Researcher: The target is a bacterial pyridoxamine 5'-phosphate oxidase N-terminal domain-containing protein.

Target sequence: MTNTSPPAAQVWSPATRTTFLRQMRIPLRLAVVTSGGWPLVMSLWYLYENERLYCATQRTAKIVAHLRRDPRCAFEVAGDQPPYRGVRGRGKASISPTGGAEVLTRLLERYLGGTSSALAKRLLAHSADEVVIEIEPVAVTTWDYTARMRGSLLDYHTTP

Starting binder: MSPREEEMKEMLDEVLKDDSEEADQIKLALYKILSNFGDSDDRKKRDFAFRFIQEMMRDYRKR

Modeller: All structures and outcomes here are computed, and none has been measured in an experiment.

Researcher: Take L28Y with D42E. The binder's Leu28 lies against target Tyr111 and makes a backbone hydrogen bond to Trp45, while its Asp42 rests on target Thr60.

Modeller: Predicted affinity is far lower, with no reliable pose. Both side chains grow, so either could crowd its site. The starting design remains the baseline.

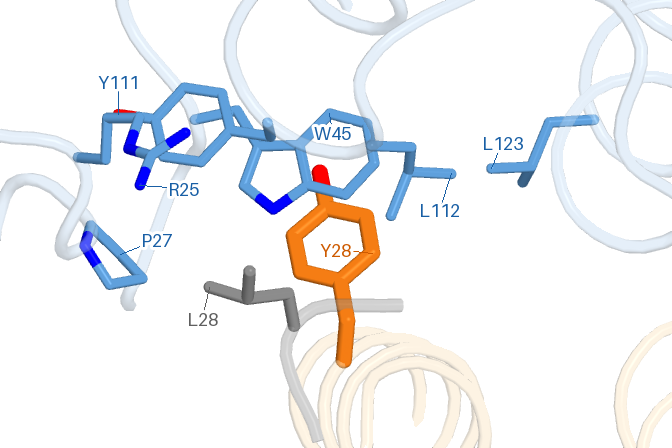
L28Y overlaid on the baseline pose near target Trp45 and Tyr111, with the old side chain gray, the new one orange and target residues blue. These views use one predicted model apiece and draw its polar contacts as dashes; the text follows the consensus of the predictions, so the two can differ.

Researcher: What about L28F with F37Y? Besides Leu28, that changes the binder's Phe37, which sits against target Gln58, Leu123 and His126.

Modeller: A large predicted loss, and the binder has no convincing placement. A ring at 28 may be too bulky, or the hydroxyl at 37 may be buried without a partner.

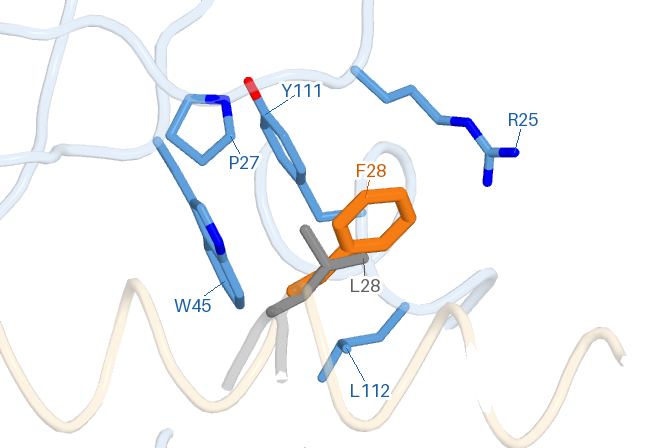
L28F beside target Trp45 and Tyr111.

Researcher: And N36M with F48M? The binder's Asn36 hydrogen-bonds to target Thr57, and its Phe48, in the third helix, leans on target His126.

Modeller: Computed binding goes down sharply, leaving no trustworthy contacts. Methionine may be too long at 36, or a poor substitute for a flat ring at 48.

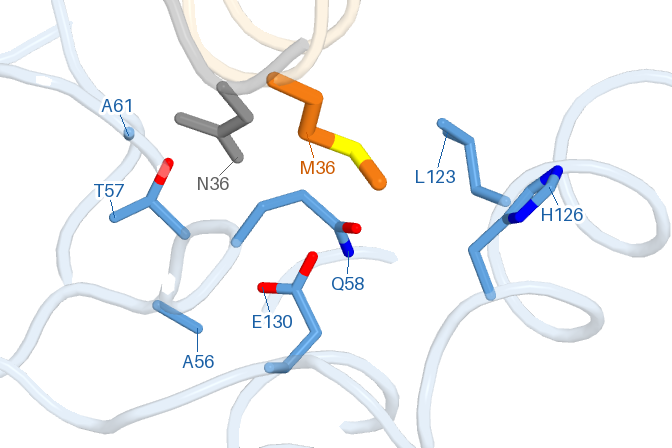
N36M near target Thr57, Gln58 and Ala61.

Researcher: Suppose L28Y is paired with F37Y, changing the side chains against target Tyr111 and Leu123.

Modeller: By the model, it is much less likely to bind, and the pose is uncertain. Both sites may prefer their original nonpolar groups, but neither mutation appears alone, so the blame can't be divided.

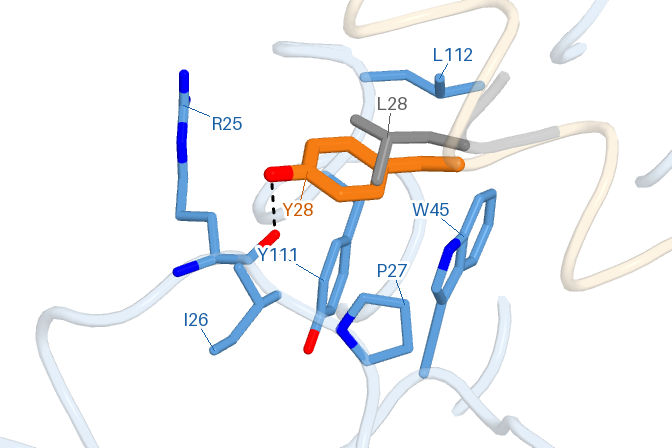
L28Y among target Arg25, Trp45 and Tyr111.

Researcher: Consider D24I with N36G, both in the binder's second helix. Asp24 has no lasting target contact, and Asn36 has its hydrogen bond to target Thr57.

Modeller: Predicted affinity rises greatly, and this becomes the baseline. Ile24 grazes target Arg25, while Gly36 just brushes target Thr57, Gln58 and Ala61. The binder's Glu21 gains a salt bridge to that arginine, and its Leu28 now lies against it. Two bonds go: binder Ser35 to the backbone of target Ser43, and the salt bridge from binder Asp39 to target Lys62.

Glycine may let the end of the helix settle closer, and isoleucine generally favors a helix more than aspartate does. Either mutation could account for the gain.

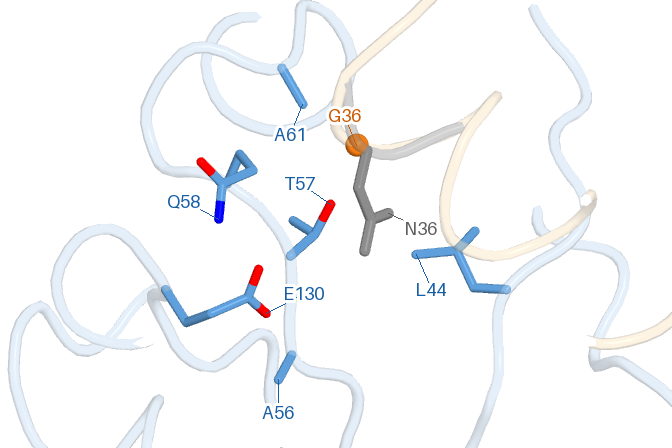
N36G beside target Thr57, Gln58 and Ala61.

Researcher: From there, what do D42K and F48M do? The binder's Asp42 touches target Thr60, and its Phe48 touches target His126.

Modeller: Predicted affinity falls steeply, with no dependable pose. Lysine brings positive charge toward a target loop that already carries Arg59 and Lys62, which may be unfavorable. Losing the ring could also matter.

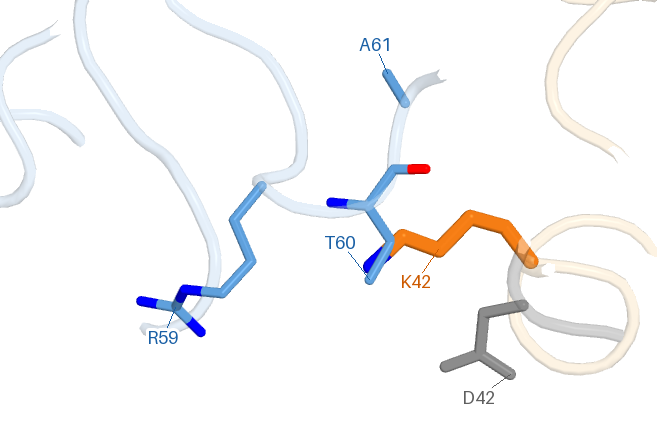
D42K overlaid on the baseline pose near target Arg59, Thr60 and Ala61.

Researcher: How about D42L and F48Q, at those same contacts?

Modeller: The predicted loss is large, and the model can't place the binder. Leucine removes a polar group that may support the binder's loop, while glutamine offers target His126 no aromatic face.

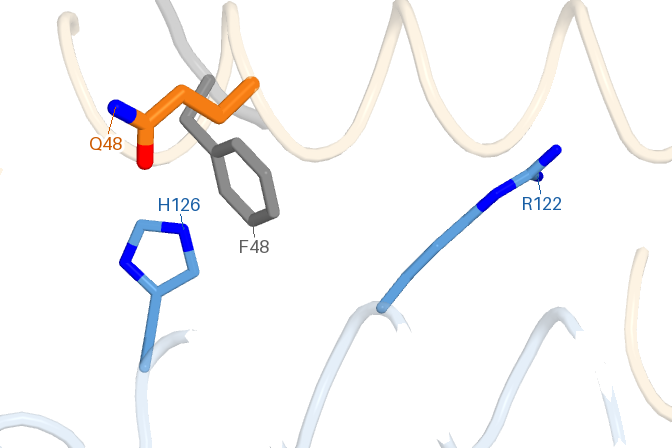
F48Q overlaid on the baseline pose near target Arg122 and His126.

Researcher: Take Y31L with G36L. The binder's Tyr31 rests on target Pro27 and Ser43, and its Gly36 skims target Thr57, Gln58 and Ala61.

Modeller: Computed binding drops a long way, without a settled pose. Like methionine earlier, leucine may not fit at 36, though the change at 31 clouds that reading.

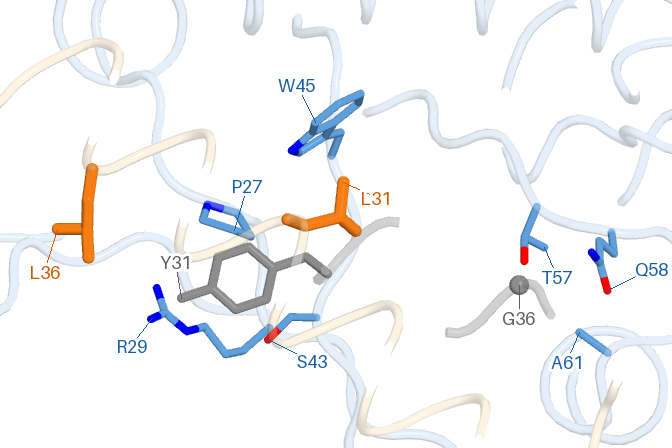
Y31L and G36L with target Pro27, Ser43, Thr57 and Gln58.

Researcher: What of Y31Q with D39N? Tyr31 meets target Pro27 and Ser43. Asp39, in the binder's loop, lies against target Lys62, and their backbones share a hydrogen bond.

Modeller: Predicted affinity is about the same, so the baseline stays. Gln31 keeps the tyrosine's partners, and Asn39 keeps the hold on target Lys62 while adding target Met42. The binder's Leu28 also picks up target Pro27 and Trp45, and its Ala29 meets target Leu119, though these bring no net gain. Apparently neither the ring at 31 nor the charge at 39 is essential.

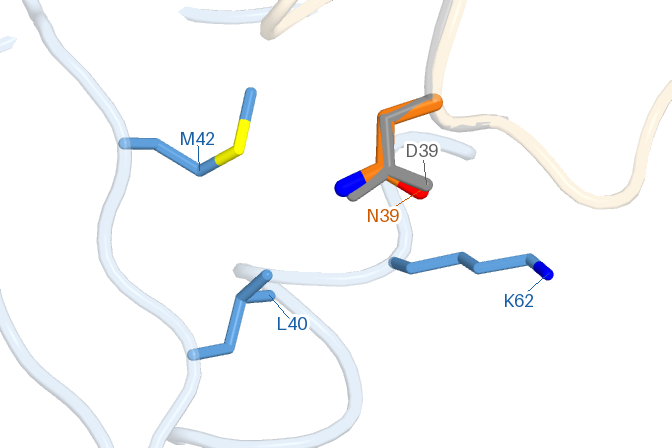
D39N near target Leu40, Met42 and Lys62.

Researcher: And S40T with F52E? The binder's Ser40 hydrogen-bonds to both the backbone and side chain of target Thr60. Its Phe52 covers target Leu119, Arg122 and Leu123.

Modeller: The model finds this far less likely to bind and offers no firm pose. Glutamate might pair with the arginine, but burying charge against leucines is probably costly. Threonine's extra methyl could also disturb the loop.

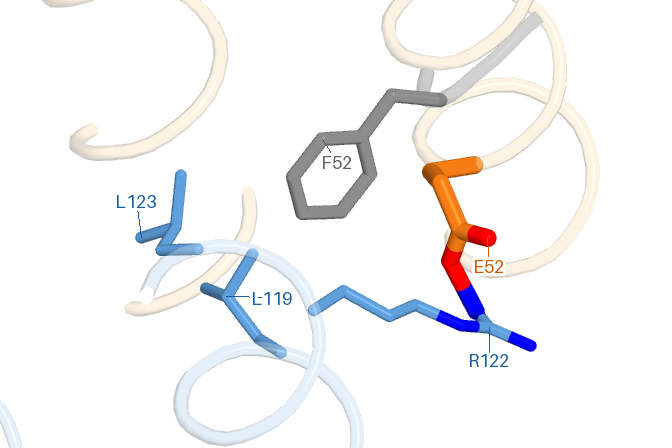
F52E facing target Leu119, Arg122 and Leu123.

Researcher: Consider A29Y with Y31S. The binder's Ala29 only grazes target Trp45 and Leu119, and its Tyr31 contacts target Pro27 and Ser43.

Modeller: Predicted affinity is much lower, and no credible pose emerges. Tyrosine may overfill the space at 29, while serine may lack the reach that tyrosine and glutamine have at 31.

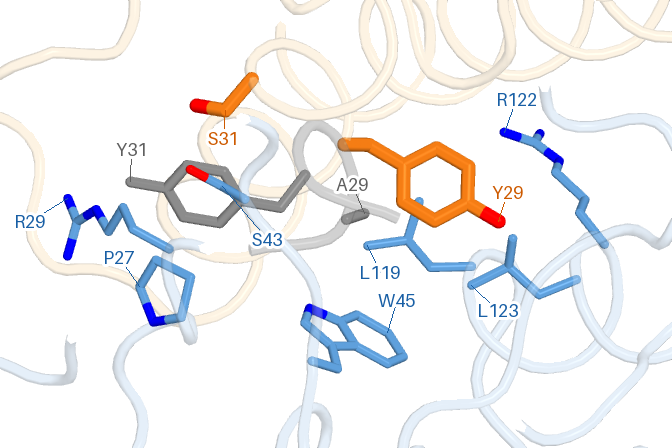
Y31S and A29Y overlaid on the baseline pose near target Pro27, Ser43, Trp45 and Leu119.

Researcher: What happens with D41H and K45R? The binder's Asp41 makes a backbone hydrogen bond with target Thr60 and touches Lys62. Its Lys45 hydrogen-bonds to target Gln58 and His126 and forms a salt bridge with Asp129.

Modeller: A heavy predicted loss, with the pose unresolved. Arginine keeps the charge, but its broad tip may not fit where lysine's does. Histidine also removes a negative charge beside target Lys62.

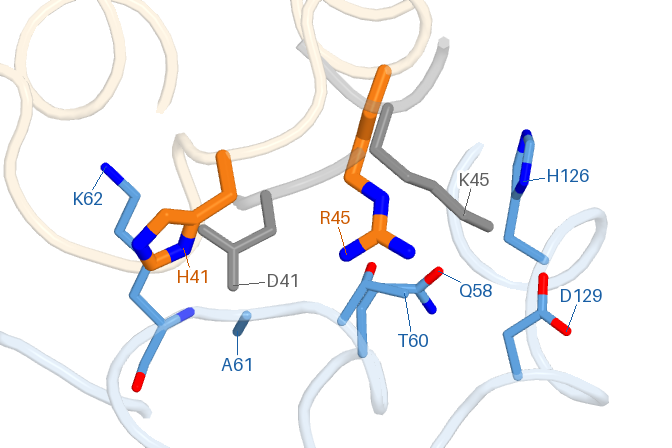
K45R and D41H overlaid on the baseline pose near target Gln58, Thr60, Lys62 and Asp129.

Researcher: How do A29N and S35L fare? The binder's Ala29 is just within reach of target Trp45 and Leu119, and its Ser35 lightly touches the target strand from Met42 to Leu44.

Modeller: Computed binding goes down markedly, and the placement is unreliable. Light contact needn't mean spare room, and both replacements may be too large.

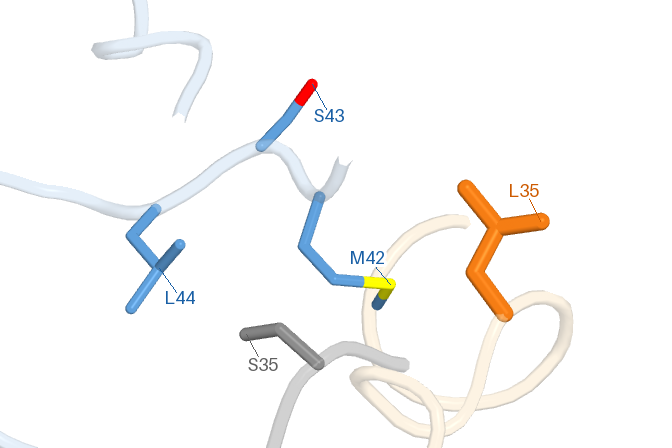
S35L overlaid on the baseline pose beside target Met42, Ser43 and Leu44.

Researcher: And L28K with A29T? The binder's Leu28 now sits against target Arg25 and Tyr111, and its Ala29 is near target Leu119.

Modeller: Predicted affinity falls a long way, with no clear pose. Lysine could be repelled by the arginine, and branched threonine suits a helix less well than alanine.

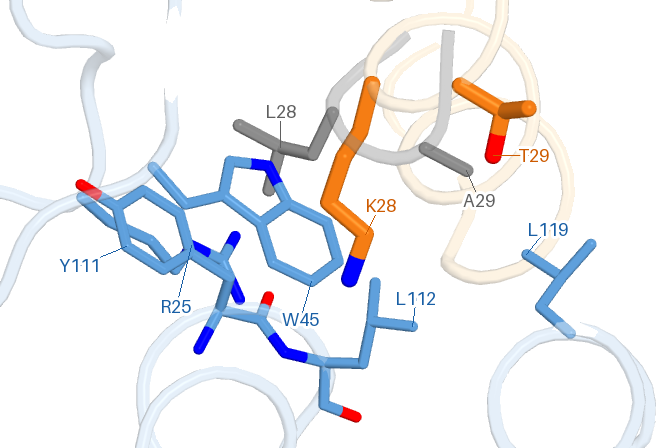
L28K and A29T overlaid on the baseline pose near target Arg25, Tyr111 and Leu119.

Researcher: Take Y31D with E55D. The binder's Tyr31 lies on target Pro27 and Ser43, while its Glu55 makes only glancing contact with target Arg122.

Modeller: It is far less likely to bind, by the model, and has no well-defined position. Aspartate is short and a poor helix former, so it may cost reach and stability at either site.

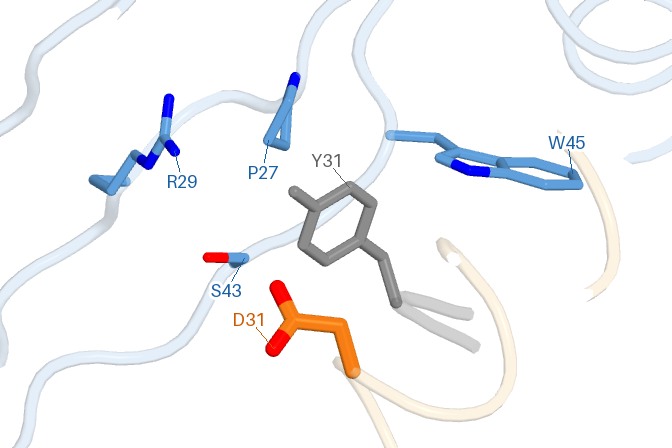
Y31D overlaid on the baseline pose near target Pro27, Arg29 and Ser43.

Researcher: What about D39S with K45A? The binder's Asp39 holds target Lys62, and its Lys45 links target Gln58, His126 and Asp129.

Modeller: Predicted affinity is far lower, with no usable pose. Alanine cannot make lysine's polar bonds, which is a plausible cause, although serine may also offer too little surface at 39.

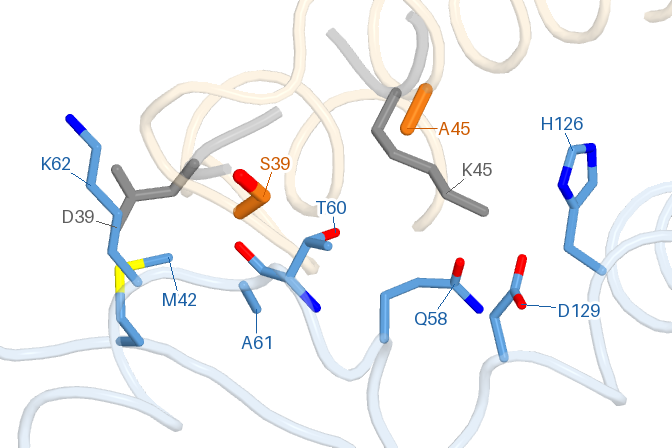
K45A and D39S overlaid on the baseline pose near target Gln58, Lys62, His126 and Asp129.

Researcher: Consider D39N with F52L. The binder's Asp39 lies against target Lys62, and its Phe52 against target Leu119, Arg122 and Leu123.

Modeller: This is a clear predicted gain, and it becomes the baseline. Asn39 again adds target Met42 while keeping the backbone bond to Lys62, and Leu52 retains the phenylalanine's partners. New packing joins binder Ala29 to target Leu119, binder Lys45 to target Gln58, and binder Phe48 to target Arg122.

A smaller hydrophobic side chain may let the helices nestle closer. D39N made no net difference alongside Y31Q, but that doesn't isolate F52L, so the credit stays with the pair.

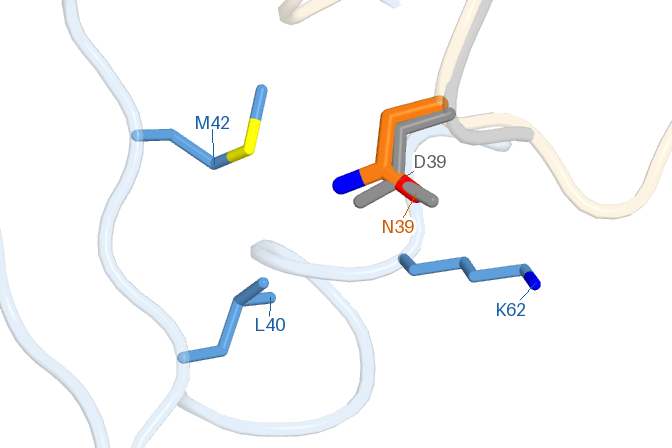
D39N beside target Leu40, Met42 and Lys62.

Researcher: And S35I with K45H? The binder's Ser35 now rests on target Met42, and its Lys45 still binds target Gln58, His126 and Asp129.

Modeller: Computed binding goes down steeply, and the pose is in doubt. Isoleucine may crowd the strand, while histidine, shorter and mostly neutral, is unlikely to preserve the salt bridge.

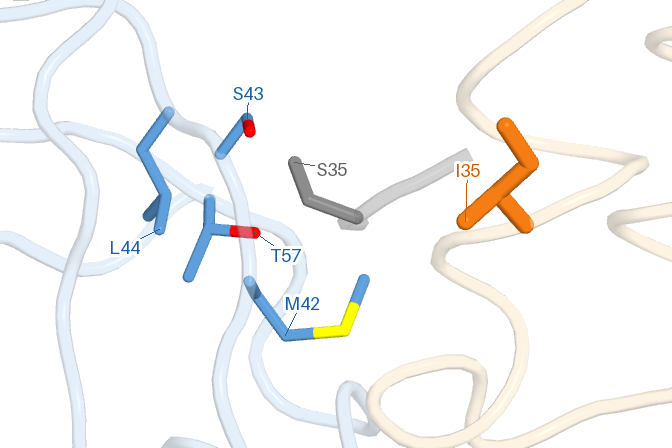
S35I overlaid on the baseline pose near target Met42, Ser43 and Thr57.

Researcher: What do L28A and L52N give? The binder's Leu28 touches target Arg25 and Tyr111, and its Leu52 touches target Leu119, Arg122 and Leu123.

Modeller: A large predicted loss, with no secure pose. Both mutations remove hydrophobic surface, probably leaving a gap at 28 and a polar amide against leucines at 52.

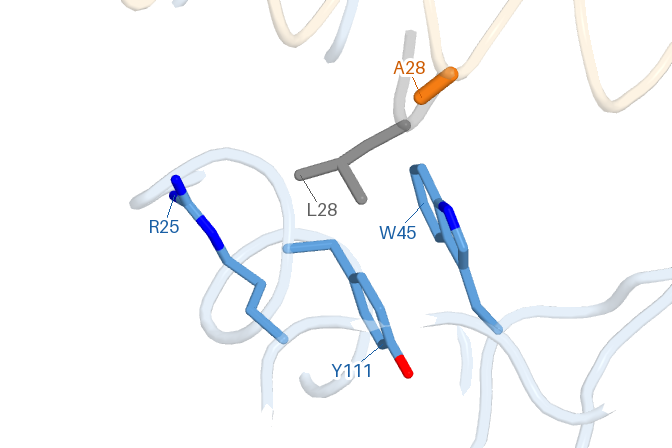
L28A overlaid on the baseline pose near target Arg25, Trp45 and Tyr111.

Researcher: Which design comes out best overall?

Modeller: The one carrying D24I, N36G, D39N and F52L. Its predicted affinity is far higher than the starting design's, and its interface is modelled with confidence.

Final binder: MSPREEEMKEMLDEVLKDDSEEAIQIKLALYKILSGFGNSDDRKKRDFAFRLIQEMMRDYRKR

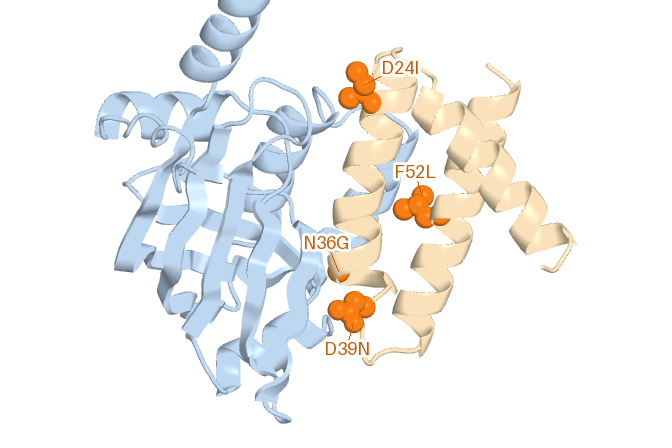
The whole final complex, with the target pale blue, the binder pale orange and the side chains that differ from the start as orange spheres.

Researcher: What does this target want from a binder?

Modeller: The predictions favor closely fitted hydrophobic side chains: Leu28 against target Arg25 and Tyr111, Phe37 and Phe48 around target His126, and Leu52 on target Leu119 and Leu123. They favor small residues at binder positions 29, 35 and 36, and tyrosine or possibly glutamine at 31.

For polar contacts, they favor binder Lys45 reaching target Asp129, and a loop from Asn39 to Asp42 that follows target Thr60 and Lys62. Binder Lys32 pairs with target Glu130, and binder Glu21 and Glu55 pair with target Arg25 and Arg122, though these bridges are never probed alone.

Since every candidate pairs its mutations, each preference is an inference. Still, the predictions argue against bulk at the small positions, resizing Leu28, replacing Lys45 or Phe48, and putting a polar or charged side chain at 52.